# Fitting a minibinder to a cyclic nucleotide-binding protein

The surface covered by this binder is mostly helical, a stretch of nonpolar side chains interspersed with polar and charged ones. It belongs to a cyclic nucleotide-binding domain-containing protein from Alphaproteobacteria. The 94-residue minibinder meets it mainly through its own helices 2 and 3.

Target sequence: MNGGRVGADDIALISIFQDLGAEERAAIASVCRKLHFRAGEPIISTGGADHDVYFMLDGEAEVVNHTIIGNALHLDALSAGAYFGELSALDGGPRSAEVQTLSDCVVAAMPPSEFRQVLVDYPSVLVLVLHNLAQMIRAANLTVLQHATI

Starting binder: SIRGFLVVKLQNVHEHYPPDANPAFLAELDRWADEQLSAWDQLLEGMAEARRGATEGFRRRADEAVDFIEDGFYEYGEILEQIRRDAAAERARQ

Structures and outcomes alike are computed rather than measured, with each change judged by its predicted interface. Every trial makes one or more replacements in the incumbent, the best binder so far.

## Helix 2 and the surface beneath it

Problem 1. Would F25I likely compromise the binder's hold on the target?

Solution. Yes, the predicted hold is far weaker. Binder Phe25 rests against target His147 and Ala148, and a shorter, branched isoleucine may be a poor substitute for its flat ring. The variant cannot be placed reliably, so its contacts are unknown.

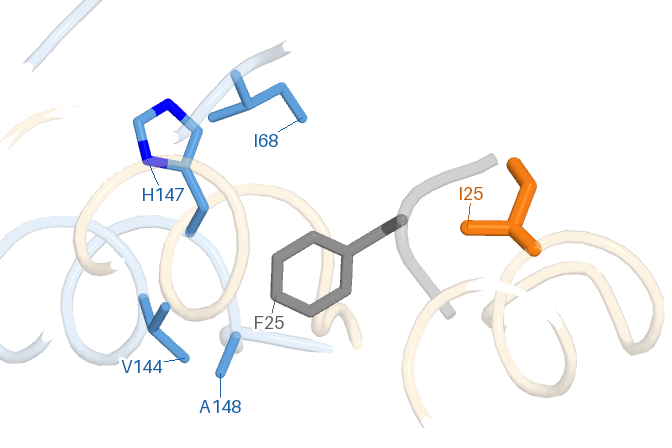
F25I overlaid on the earlier pose near target His147 and Ala148, with the old side chain gray, the new one orange and target residues blue. Here and below, any dashes link polar atoms that lie close in one sampled model; only those that persist from model to model count as bonds in the text.

Problem 2. With G46I, would you call the result a stronger or weaker binder?

Solution. Far stronger, by prediction, and it becomes the incumbent. Binder Gly46 only grazes target Val120, whereas isoleucine nestles among target Arg116, Leu119, Val120 and Leu126. Covering this largely nonpolar patch probably outweighs the contacts that binder Trp40 loses.

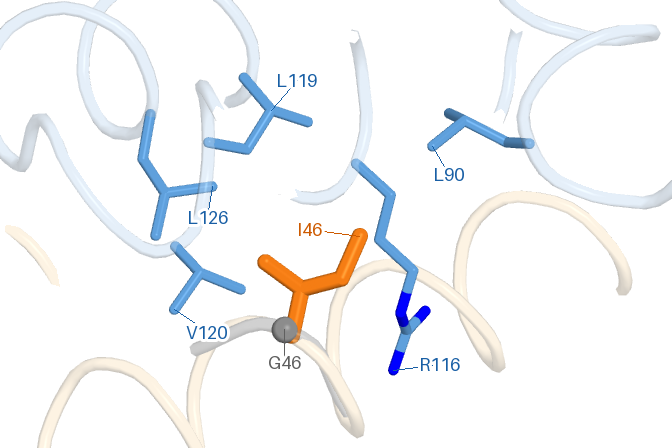
G46I among target Arg116, Leu119, Val120 and Leu126.

Problem 3. In which direction do you predict E28I shifts affinity?

Solution. Downward; predicted affinity drops sharply. Binder Glu28 hydrogen-bonds to target Thr67 and to the backbone of target Ile68 and Ile69. An isoleucine side chain cannot make these bonds, which may be why no dependable bound arrangement emerges.

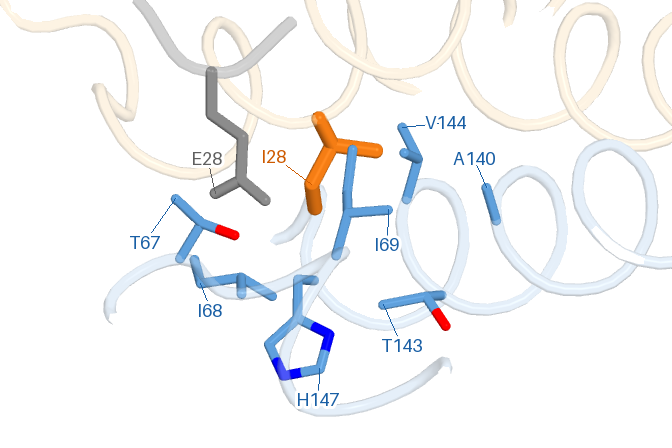
E28I overlaid on the earlier pose beside target Thr67, Ile68 and Ile69.

Problem 4. S38N+A39N+A65S: keep or toss?

Solution. Either; predicted binding is about the same, so the incumbent stays. Binder Asn38 loses serine's hydrogen bond to target Asp91, while binder Asn39 meets target Leu87 more fully than alanine does. On helix 3, binder Ser65 retains target Leu130 but loses His131. These effects may cancel, or each may be small.

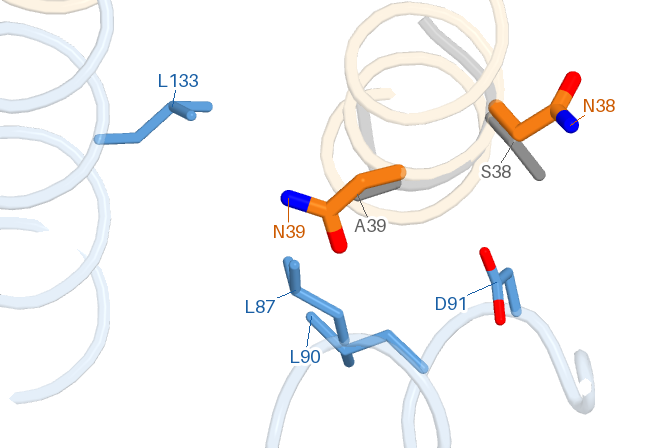
S38N and A39N near target Leu87, Leu90 and Asp91.

Problem 5. Is it true that S38K would leave binding unaffected?

Solution. Yes, modelled binding is essentially unaffected. Binder Lys38 touches target Asp91 without serine's hydrogen bond, and no salt bridge appears despite the opposite charges. That hydrogen bond seems dispensable.

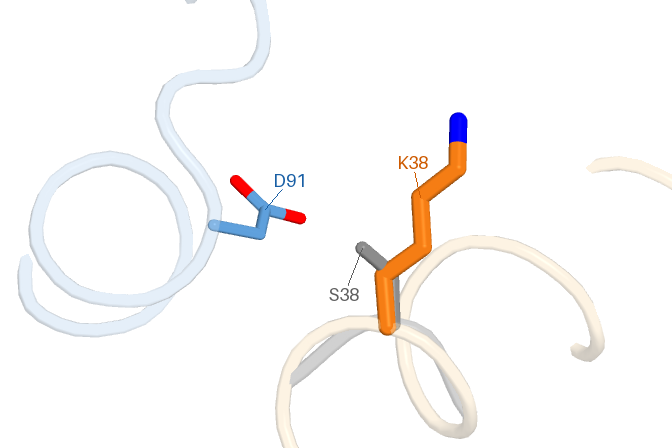
S38K beside target Asp91.

## Where both binder helices meet the target

Problem 6. What is your verdict on F58E?

Solution. Predicted to be beneficial, so Glu58 joins the incumbent. On helix 3, binder Phe58 contacts target Pro123, Leu126 and Val127. Glutamate keeps only Pro123, which binder Ala54 now also reaches. A charged group may suit a partly exposed position, but the contacts do not clearly explain the gain.

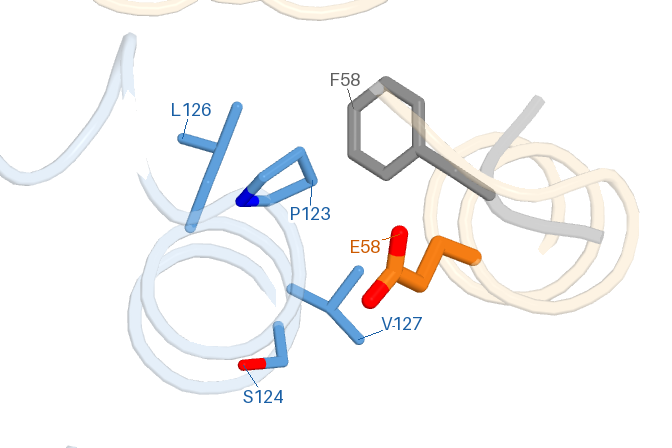
F58E near target Pro123, Leu126 and Val127.

Problem 7. Would L43F likely loosen the binder's hold?

Solution. Unlikely; the predicted hold stays about the same. Binder Leu43, on helix 2, lies against target Leu90 and Leu130. Phenylalanine adds target Leu126, Val129 and Leu133 without clear benefit, suggesting that leucine already fills the space adequately.

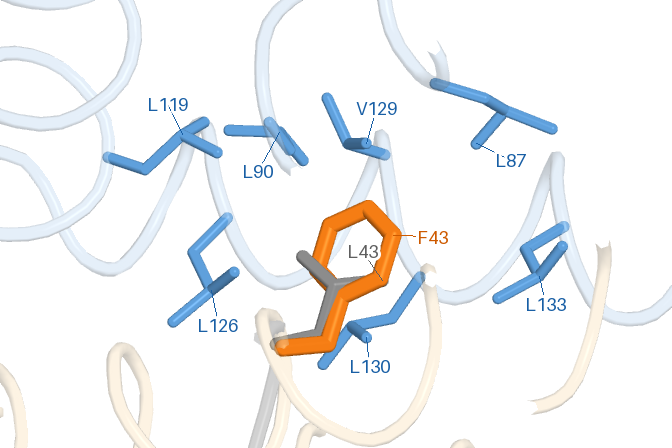
L43F among target Leu90, Leu126, Val129, Leu130 and Leu133.

Problem 8. Would E28K make a stronger or weaker binder?

Solution. Weaker, by prediction. Binder Lys28 touches target His66 and Thr67 but makes none of glutamate's hydrogen bonds. Like isoleucine, lysine has no side-chain acceptor, so both results point to a need for one here.

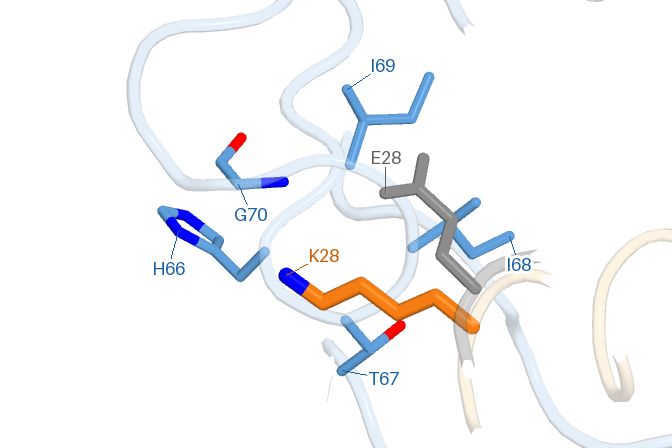
E28K beside target His66, Thr67, Ile68 and Ile69.

Problem 9. Which way do you expect the binder replacement I69L to move affinity?

Solution. Downward; computed affinity drops. Binder Ile69, on helix 3, sits against target Leu130, Leu133 and Ala134. Leucine loses Leu130, and contacts gained elsewhere do not compensate. The two side chains are the same size, so branching probably matters.

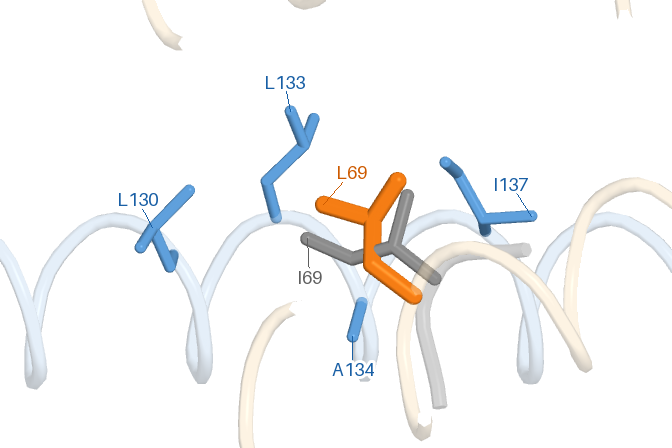
Binder I69L against target Leu130, Leu133 and Ala134.

Problem 10. F68E: keep or toss, as far as binding goes?

Solution. Either; expected binding is similar, and the incumbent retains Phe68. This helix 3 ring leans on target His131, whereas glutamate hydrogen-bonds to it. One interaction plausibly stands in for the other.

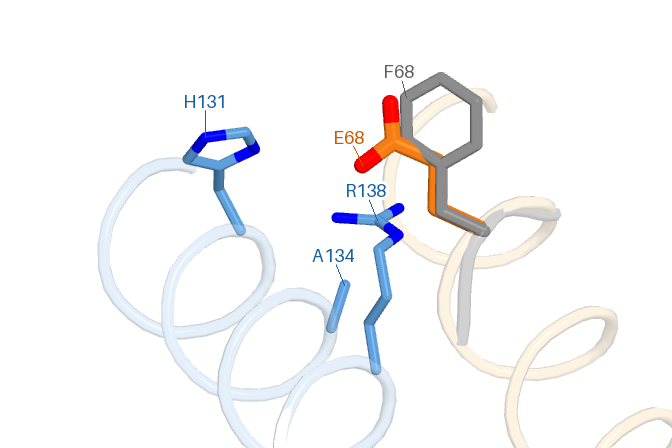
F68E near target His131, Ala134 and Arg138.

Problem 11. Is it true that A62L would make no difference to binding?

Solution. Yes, essentially none is predicted. Binder Ala62, on helix 3, only brushes target Val127 and Leu130, while leucine settles against target Leu126 and Val127. Binder Ala65 and Phe68 both lose target His131, perhaps offsetting the gain.

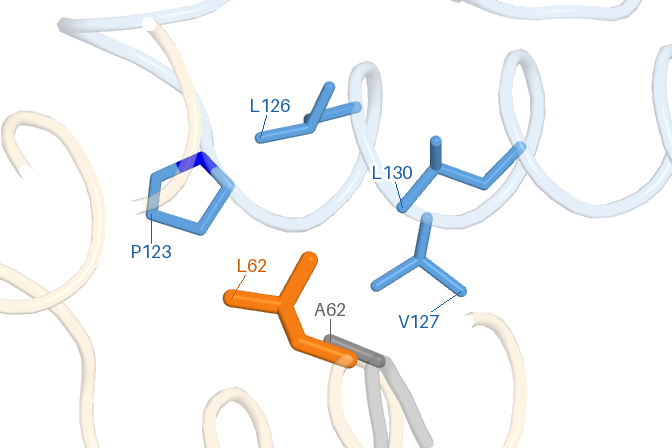
A62L near target Leu126, Val127 and Leu130.

## Aromatic positions and the patch around target Val120

Problem 12. What is your verdict on W32L+W40Y+E49A?

Solution. Beneficial in the prediction, and all three helix 2 replacements enter the incumbent. Binder Leu32 keeps target Ile69 but gives up tryptophan's contacts with target Leu73, Met136 and Ala140. Binder Tyr40, like the tryptophan before it, only skims target Leu133. Binder Ala49 stays against target Val120 but loses glutamate's salt bridge to target Arg116.

Elsewhere, binder Phe25, Glu35 and Gln36 gain target Ala148, Leu87 and Ile137, respectively, while binder Glu28 lets go of target Ile68. The helix may be settling differently, but no single replacement can take the credit.

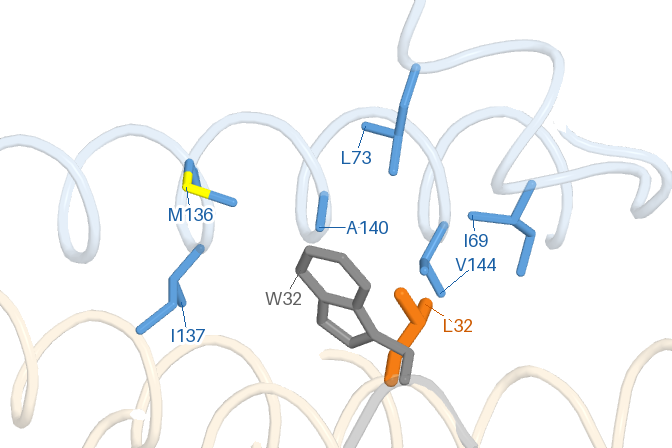
W32L near target Ile69, Leu73, Met136 and Ala140.

Problem 13. Would A49W likely compromise the hold on the target?

Solution. Unlikely; the modelled hold is comparable. Binder Trp49 meets target Val120 just as alanine does. The large ring finds no further partner, so its bulk seems to add little.

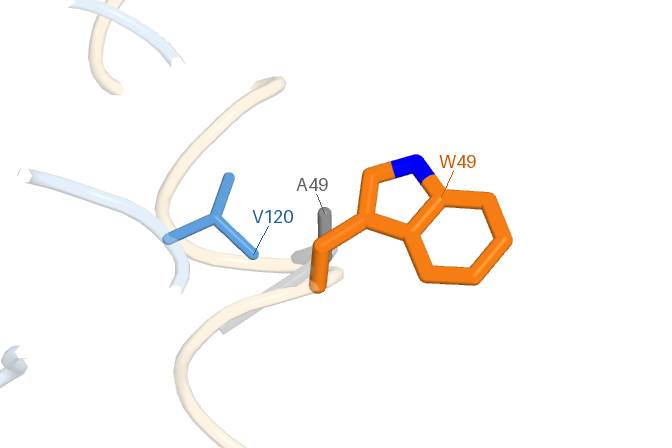
A49W beside target Val120.

Problem 14. With Y40R, would you expect a stronger or weaker binder?

Solution. The prediction is far weaker. Tyrosine and arginine both make only glancing contact with target Leu133, and although binder Phe25 loses target Ala148, the contacts do not explain so large a drop. A charge may be unwelcome near this nonpolar surface, or an aromatic ring may support the binder's own fold.

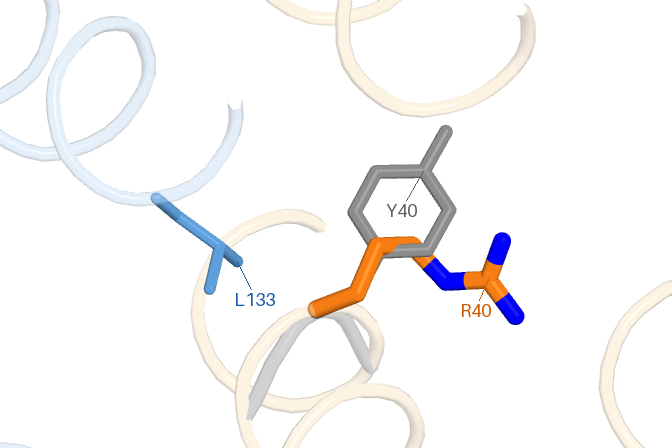
Y40R near target Leu133.

Problem 15. In which direction do you predict Y76L shifts affinity?

Solution. Neither; predicted affinity is roughly unchanged. Binder Tyr76, on helix 3, lies against target Asn141 and Val144, while leucine scarcely reaches Asn141. The ring's contacts appear nonessential.

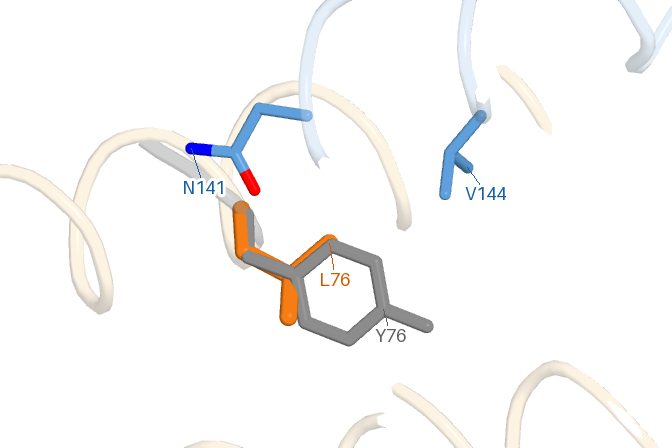
Y76L near target Asn141 and Val144.

Problem 16. I46L: keep or toss?

Solution. Either; computed binding is about the same, so the incumbent keeps Ile46. Leucine loses target Leu126 but still covers target Arg116, Leu119 and Val120. Both side chains seem to supply the nonpolar bulk that glycine lacks.

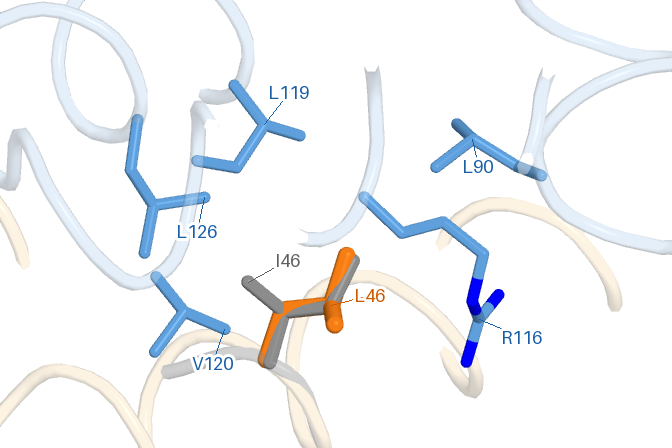
I46L among target Arg116, Leu119, Val120 and Leu126.

## The whole interface

The best design carries G46I+F58E+W32L+W40Y+E49A. Its interface is confidently modelled, and it is predicted to bind far better than the start.

Final binder: SIRGFLVVKLQNVHEHYPPDANPAFLAELDRLADEQLSAYDQLLEIMAAARRGATEGERRRADEAVDFIEDGFYEYGEILEQIRRDAAAERARQ

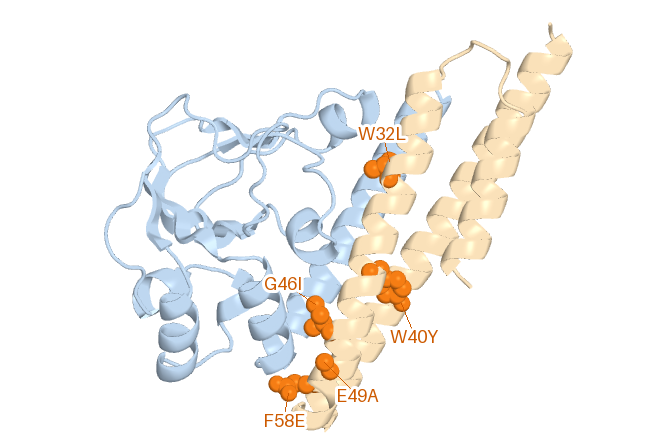
The final complex, with the target pale blue, the binder pale orange and side chains that differ from the start as orange spheres.

On the binder's helix 2, the predictions favor phenylalanine at 25, a hydrogen-bond-accepting glutamate at 28 facing target Thr67, and isoleucine or leucine at 46 over target Leu119 and Val120. They also favor Leu32, Tyr40 and Ala49 as a set. On helix 3, they prefer isoleucine at 69 against target Leu130, Leu133 and Ala134, and glutamate over phenylalanine at 58.

Binder positions 38, 68 and 76 tolerate the replacements tried, and extra bulk at 43, 49 or 62 brings no clear predicted gain. The predictions argue against isoleucine at 25, isoleucine or lysine at 28, arginine at 40, glycine at 46 and leucine at 69.